Designing a minibinder for the carboxypeptidase Y inhibitor of Lachnellula

The surface this binder covers is made mostly of loops, rich in prolines and other nonpolar side chains, with a few polar and charged groups around them. It belongs to the carboxypeptidase Y inhibitor from Lachnellula, and the binder is a helical protein of 93 residues. Everything said here about structures and binding comes from computational prediction, not measurement.

The target sequence, possibly one domain of the protein: MPAKTTQEALKLAEAGKDATLELQLNGKVVDSGSFVAKLEEEAEALLNERSNFPDAQTRPELRLPKTSASTSRCFIGICIDLDPPFRSFPLLGPILHWLQSDLEVGQDGTIVAGNSQASAIAEYIGPKPPPISGPHRYLFYLHEQPAGFDATQFRAPDGQDLAVSKRMWWNPDTFAKKAGLGPVVAASYFETH

The starting binder: MSKLEELKEALRKLLRKYIKLYETDATEETTREAKKEEKKFKKLFKKLKEELGKDDKLTPEDIDEVKEETDLDLEQVLKNPDEFVEKLVKKVK

Structure prediction before any mutation:
């Protein structure tokens, strides 16, 4: 069984028409569970092939479609790759692709960085390396940020980004326990290869 | 060297090649190197499981269970893969 946090997030991500989290790649909404093609495969079509295509190399914009601002104003956002090196043999996963605290909800449900010094604990890394075989699931999910959460406990030293060796084999349940997190409140994923 | 010890070293090499892929921009050559180490690991795992008279396949659930049981992080496995690999080999379907 995958980690309990991952099971919670996947259950929410599979909500279908009751989407809990909306992802936008380069301004385009990506439904949960959908496939995002590589830019280079579509760029061989024609014209300005690289503009306006979904681009997973930049962190998706996140939005809470069902709710306006709630009693909790801050969220922790996480992205993990569930399937490296590939889905039937995920020996190397999960790999942490993004971890950020102090996220707030804007008027339209858009998730934005707060007013604090809100550098990510793990800066977003897009799908990389390219999938060796078959698509990988890139799972995005949110927790409400508990009062007294201390991001410095989880940061790399000296202002560095989190090392790859700390991102691979990342344990969502260990993090949730150490951070005092409640349940996953919103989730979505896309697949790409 | 026993097949079990070969498998442990193969895991170490596989992990290092994937760390390198993520630390640098992946190239065709570095991707090929990582895939070669993956194939070596799978081949050794298959041979060892056949010697034990067991199914040679790992499922995602088997991998998750071993990760939970060992509670090891990547650096600990790179330093000493013994417990992780020995428990992977013991999984049966």
């Amino acid at each position: 069984m995958p980690a309990k946090t991952t099971q919670e997030a996947l259950k929410l991500a599979e909500a279908g028409k009751d989407a809990t989290l909306e992802l936008q790649l380069n301004g385009k909404v990506v439904d949960s569970g959908s496939f995002v093609a590589k830019l280079e495969e579509e760029a061989e079509a024609l014209l300005n092939e690289r503009s306006n295509f979904p681009d997973a190399q930049t962190r998706p914009e996140l939005r809470l479609p069902k709710t306006s601002a709630s009693t909790s104003r801050c969220f922790i956002g996480i992205c993990i790759d569930l399937d490296p090196p590939f889905r039937s043999f995920p020996l190397l996963g999960p790999i942490l692709h993004w971890l950020q605290s102090d996220l707030e909800v804007g008027q339209d449900g858009t998730i934005v960085a707060g007013n604090s010094q809100a550098s990510a604990i793990a800066e977003y890394i897009g799908p990389k390396p390219p999938p060796i075989s078959g698509p990988h699931r890139y799972l995005f999910y949110l927790h409400e940020q508990p009062a007294g959460f201390d991001a410095t406990q989880f940061r790399a030293p000296d202002g560095q980004d989190l090392a790859v060796s700390k991102r691979m084999w990342w344990n969502p349940d260990t993090f949730a326990k150490k951070a005092g997190l409640g349940p996953v409140v919103a989730a979505s994923y896309f697949e790409t290869h | 060297m026993s097949k079990l010890e070969e498998l442990k070293e193969a895991l170490r090499k596989l992990l290092r090649k994937y760390i390198k892929l993520y630390e640098t921009d992946a190239t065709e050559e570095t991707t090929r190197e990582a895939k070669k180490e993956e194939k070596k690991f799978k081949k050794l795992f298959k041979k060892l499981k056949e010697e034990l008279g067991k199914d040679d396949k790992l499922t995602p659930e088997d991998i998750d269970e071993v990760k939970e049981e060992t509670d090891l992080d990547l650096e600990q496995v790179l330093k000493n893969p013994d417990e992780f690999v020995e428990k992977l080999v013991k999984k049966v379907k």

At the outset, binder helices 1 and 2 lie against the target loop running from P85 to L92, helix 3 meets the far end of that loop, and helices 4 and 5 reach target W169. Every substitution is in the binder, and each mutant is made from and compared with the running best, initially the starting design.

1. Is K67R+L74S predicted to be the better binder? No, it is predicted to be comparable, and the starting design stays. In helix 3, K67 hydrogen-bonds to the backbone of target L91 and G93. Arginine, also a long, positive donor, bonds to P90 and G93 instead and still rests against W169. In helix 4, serine gives up leucine's contacts with target M168 and W169 but bonds to the S165 backbone. These exchanges may roughly balance.

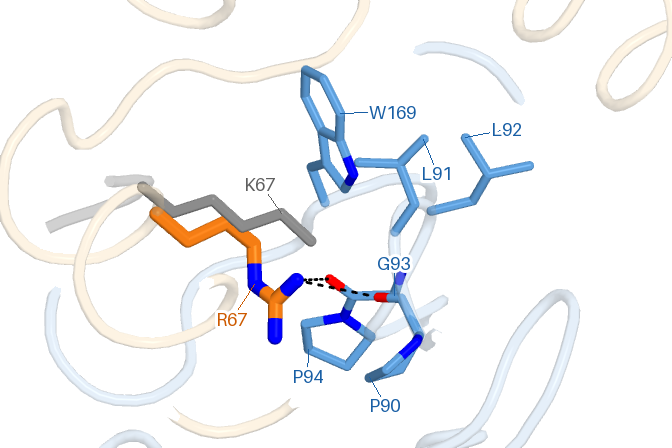
Binder K67R near target P90, L91, G93 and W169, with the old side chain gray, the new one orange and target residues blue. Only one of the repeated predictions is pictured each time, with dashes for its possible hydrogen bonds; some don't hold up in repeat predictions, and the text doesn't count them.

2. Say we engineer E69D+L78E into the binder: is the prediction a gain, a loss or no real change? A loss, so the pair is dropped. Neither position, in helices 3 and 4, holds a steady target contact before or after. Yet binder K67 loses its bond to target L91, and binder E75 its salt bridge with target K166. The effect seems indirect, perhaps because replacing a leucine with a charge unsettles the helices.

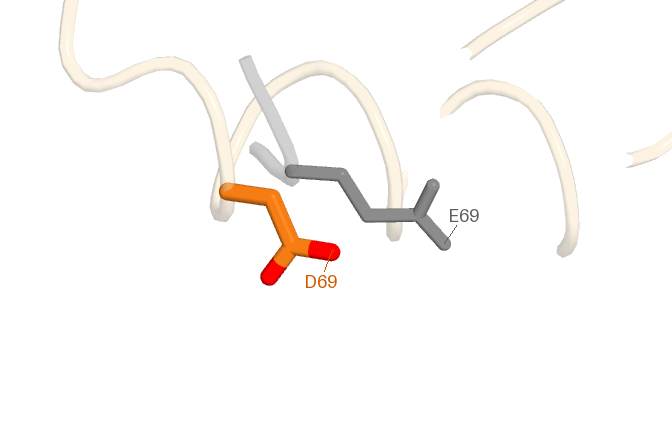
Binder E69D, with the old binder laid onto the new pose and no target residue close enough to draw.

3. If you try D25M+L74D, what should you anticipate for predicted binding? A steep decline, with no reliable placement of the binder on the target. D25, in a loop, has no steady contact to lose, whereas L74 lies against target S165, M168 and W169. Since the mutant with serine at 74 holds up, a charge beside this nonpolar patch is a likelier problem than the missing leucine, though D25M may contribute.

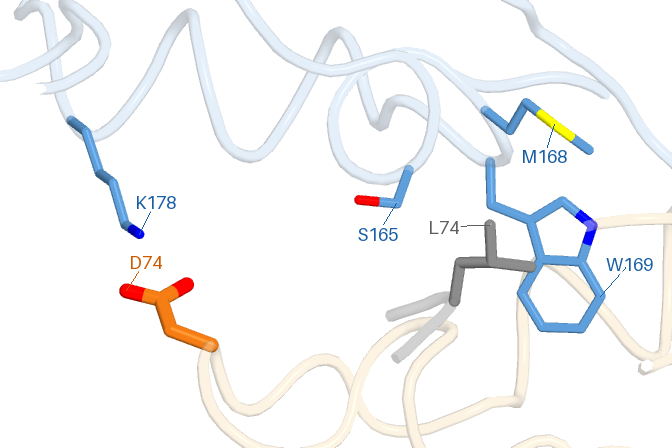
Binder L74D near target S165, M168, W169 and K178, with the mutant laid onto the earlier design's pose.

4. What happens to predicted affinity when E68D+F84E is introduced? It falls, and the binder adopts a different pose. E68 in helix 3 only grazes the target's N-terminus, while D68 hydrogen-bonds to target S165 and forms a salt bridge with K166. In helix 5, F84 touches target L91 and W169, but glutamate there finds no steady partner. The new polar bonds apparently do not make up for the lost aromatic contact and altered pose.

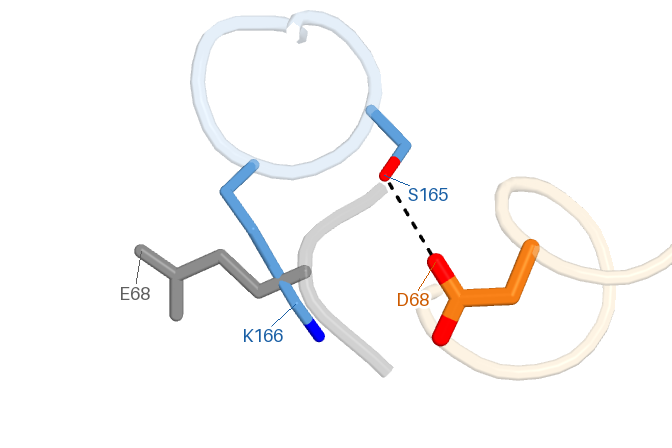
Binder E68D with target S165 and K166, the old binder laid onto the new pose.

5. What is the expected affinity change for D73F+V77L? A large decrease. Binder V77 in helix 4 sits against target W169, and D73 in the preceding loop brushes it. Neither replacement keeps a steady contact, and the pose shifts, parting binder I19 from target M168. Both new residues are larger and nonpolar, so the space beside the tryptophan may favor fit over bulk.

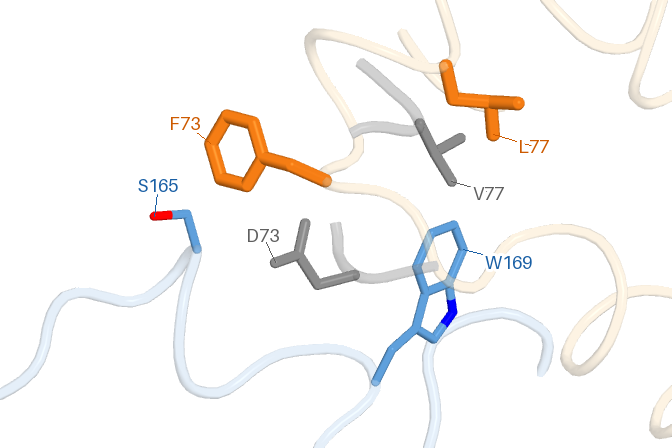
Binder V77L and D73F near target S165 and W169.

6. Is F41I+L74K predicted to improve on the running best? No, it is predicted to be far worse. F41 in helix 2 contacts target F89 and L91, while the smaller, branched isoleucine only skims F86. Lysine at 74 still touches target W169 and bonds to its backbone, but loses S165 and M168, and the pose shifts. Either the missing ring or another charge at 74 could be responsible.

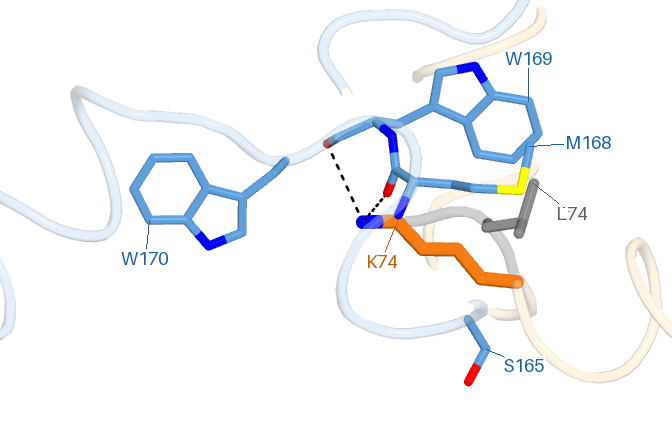
Binder L74K near target S165, M168, W169 and W170.

7. Suppose we build in Y18F+L88R: gain, loss or no real change in modelled binding? No real change, so the starting design remains the running best. In helix 1, phenylalanine keeps tyrosine's contacts with target P85 and L92, suggesting that the hydroxyl is dispensable. Binder L88 in helix 5 has only a marginal contact with target L91, which arginine gives up. The pose shifts at no evident cost.

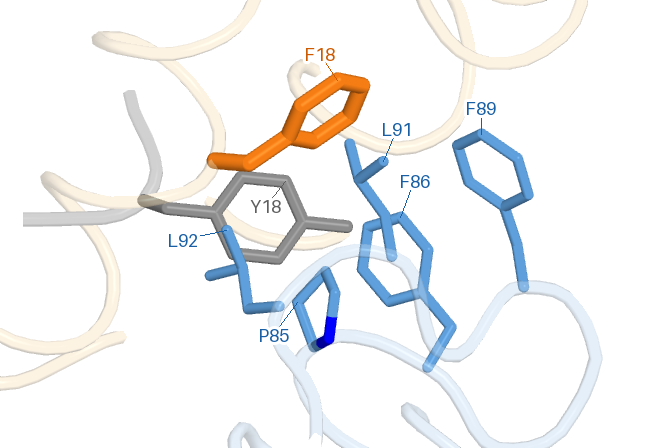
Binder Y18F near target P85, F86, F89, L91 and L92, with the old binder laid onto the new pose.

8. What outcome for computed binding would you anticipate from E38I+D55S? A large improvement, and this mutant becomes the running best. E38 in helix 2 lies against target P85 and F86, and isoleucine keeps both while adding F89. A nonpolar side chain plausibly suits these rings better than a carboxylate. Loop position 55 has no steady contact either way, and elsewhere binder D64 and E68 pick up target P2 and A3. The two substitutions arrive together, so neither can claim the gain alone.

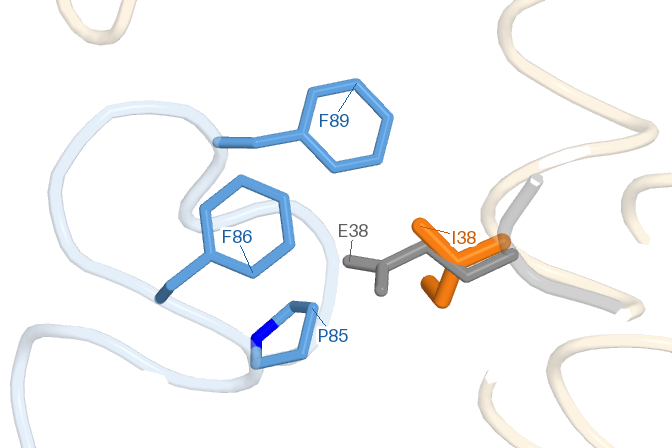
Binder E38I with target P85, F86 and F89.

9. What does K35D+F41L do to predicted affinity? It falls sharply. Both helix 2 positions keep their partners, target I132 for position 35 and target F89 for position 41. However, binder I38 and K42 both lose F89. As with isoleucine, a smaller residue at 41 may support this part of the interface poorly, although the charge reversal at 35 could matter as much.

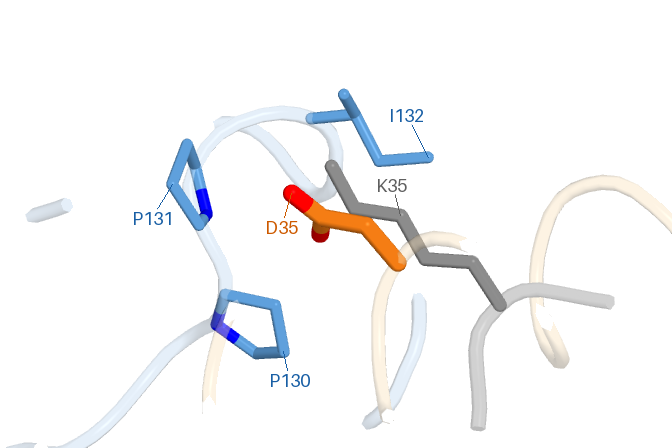
Binder K35D near target P130, P131 and I132.

10. What affinity change is expected for K42Q+E65K? A decrease. Glutamine at 42 in helix 2 touches target F89 just as lysine does, and position 65 in helix 3 loses only a faint contact with target M1. The contacts do not explain the result. Both substitutions alter charge, which might act within the binder itself.

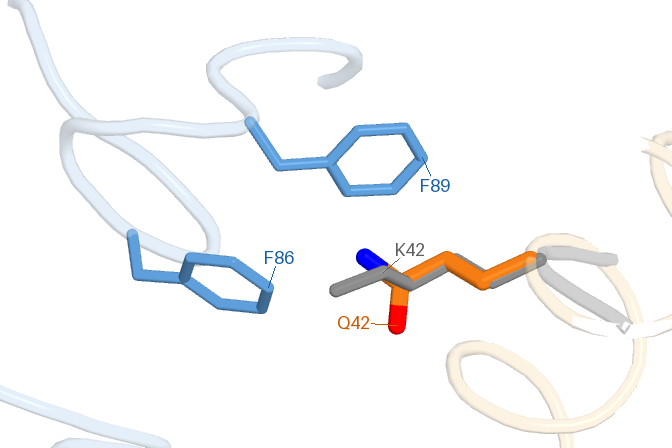
Binder K42Q near target F86 and F89.

11. Is Y18E+D62Q predicted to be the better binder? Yes, and it becomes the running best, carrying E38I+D55S along. Glutamate at 18 keeps target P85 and L92 and adds L91, while position 62 in helix 3 has no steady contact before or after. A charge is surprising here, but glutamate's carbon stem can lie against nonpolar groups. Removing the ring may also let helix 1 settle, since binder L21 gains target P85 and binder Y22 gains P84 and P85. The share due to D62Q is unknown.

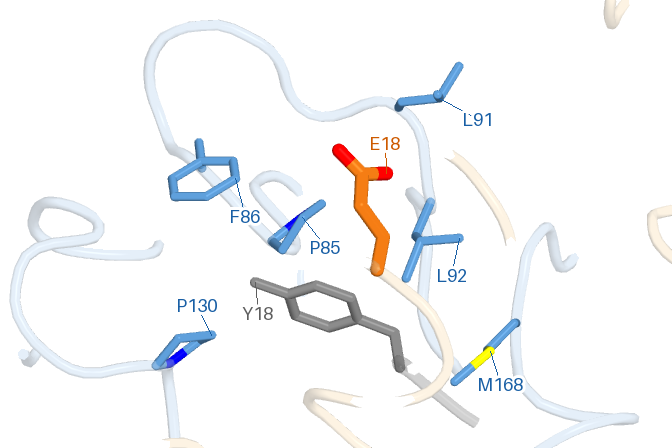
Binder Y18E near target P85, F86, L91, L92, P130 and M168.

12. Say we engineer in L21F+E68D: does predicted binding gain, lose or stay put? It loses heavily. L21 in helix 1 spans target P85 and P130, but phenylalanine keeps only P130, and binder E18 loses target L91. Aspartate at 68, like glutamate, touches target A3 and sits near the like-charged D173. The visible change points to a poor fit for the ring, though E68D appears in an earlier losing mutant too and cannot be cleared.

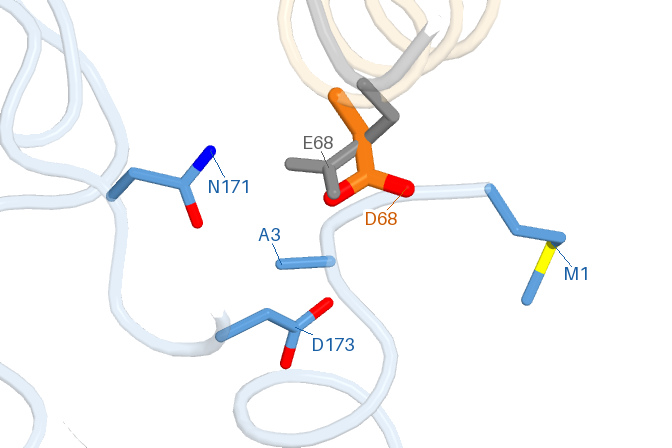
Binder E68D near target M1, A3, N171 and D173.

13. If you try E18D+K67A, what would you expect of modelled binding? A severe decline, with no trustworthy pose. Aspartate shortens the stem that E18 lays against target P85, L91 and L92. Alanine cannot make K67's hydrogen bonds to the target L91 and G93 backbone, and has little reach toward W169. The tolerated arginine keeps bonds of this kind, so their loss is a reasonable suspect.

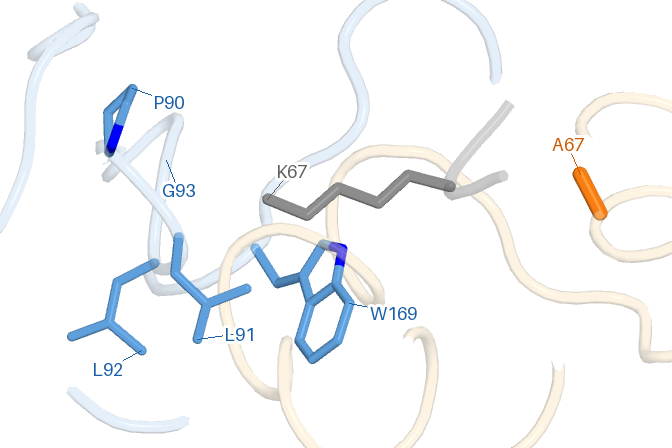
Binder K67A near target P90, L91, L92, G93 and W169, with the mutant laid onto the earlier design's pose.

14. What happens to predicted affinity with T31L+F84T? It drops steeply, and again no dependable pose emerges. In the running best, T31 in helix 2 nestles among target F86, P130 and I132, and F84 touches target W169. Leucine may crowd the first site, while threonine removes the ring from the second, as glutamate does in the earlier loss at 84.

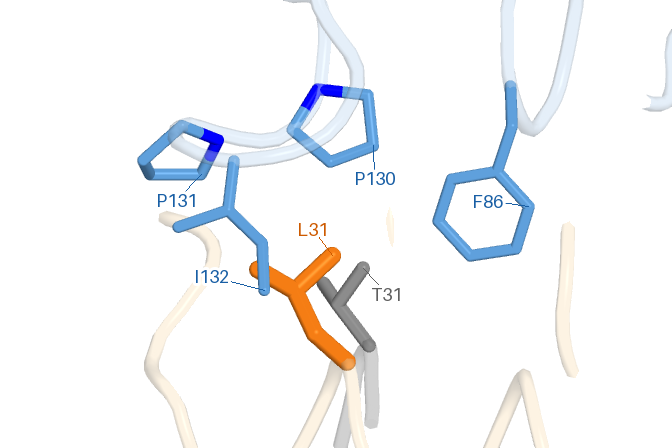
Binder T31L near target F86, P130, P131 and I132.

15. What is the expected affinity change for E18Y+T31F? A large decrease. Phenylalanine at 31 keeps threonine's partners and adds target P131 and S133, so more contact need not mean better predicted binding. The restored tyrosine at 18 loses target L91, and the contacts of binder L21 and Y22 with target P85 disappear. That fits the idea that a ring at 18 holds helix 1 away, but bulk at 31 could do the same.

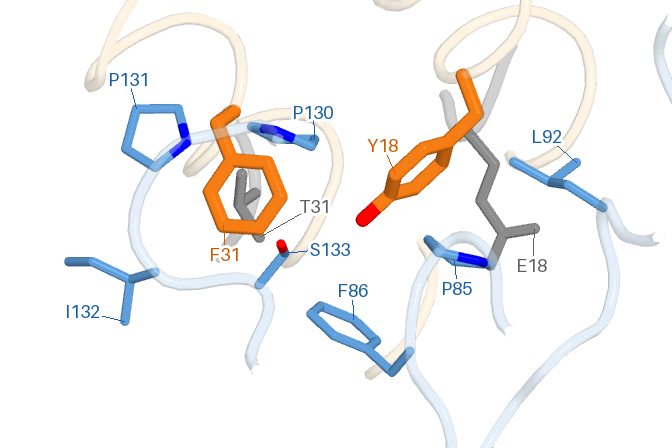
Binder T31F and E18Y near target P85, F86, L92 and P130 to S133.

16. Is I38E+E68T predicted to be the better binder? No, it is predicted to be comparable, and the running best stays. Glutamate at 38 keeps target F89 but loses F86. Threonine at 68 only brushes target M1, A3 and N171, and removes the like charge near D173. That relief, with new hydrogen bonds from binder E65 to target M1 and binder D71 to target T174, may offset a loss at 38. Alternatively, isoleucine matters less than its first appearance suggests.

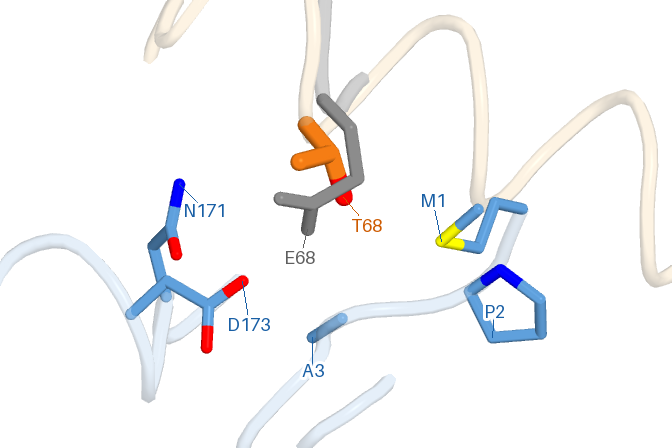
Binder E68T near target M1, P2, A3, N171 and D173.

The best design overall is mutant 11, which carries Y18E+E38I+D55S+D62Q. It is predicted to bind far better than the starting design, and its interface is modelled with confidence.

Its sequence: MSKLEELKEALRKLLRKEIKLYETDATEETTREAKKEIKKFKKLFKKLKEELGKSDKLTPEQIDEVKEETDLDLEQVLKNPDEFVEKLVKKVK

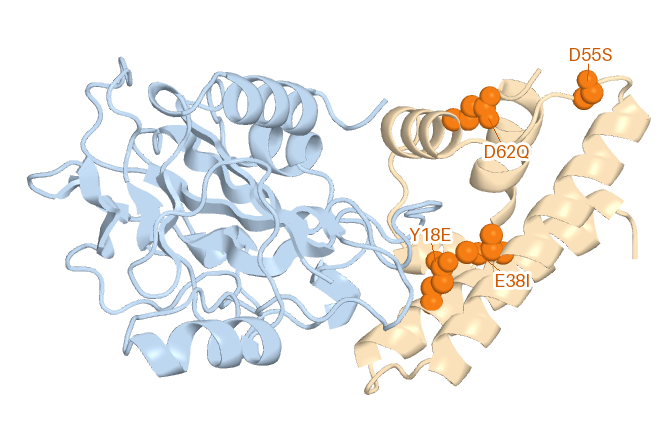
The final complex, with the target pale blue, the binder pale orange and side chains that differ from the start as orange spheres.

What, then, does this target want? The predictions favor closely fitted, largely nonpolar cover for its exposed loops, though paired substitutions make each single-position preference an inference. Over target P85, L91, L92 and P130, they favor binder E18, L21 and Y22: a slender stem, a leucine and an aromatic ring. Around target F86, F89 and I132, they favor a small residue at 31 and phenylalanine at 41, with K35 and K42 retained. Isoleucine suits 38, although glutamate is tolerated alongside E68T.

The target backbone around G93 appears to want a long hydrogen-bond donor, lysine or arginine, at binder position 67. Target W169 is best met by binder V77, F84 and an uncharged residue at 74. The predictions argue against extra bulk at 21, 31, 73 and 77, a charge at 74, aspartate at 68, and removal of the rings at 41 and 84. Positions without a steady target contact also deserve care, since changes there can still lower predicted binding.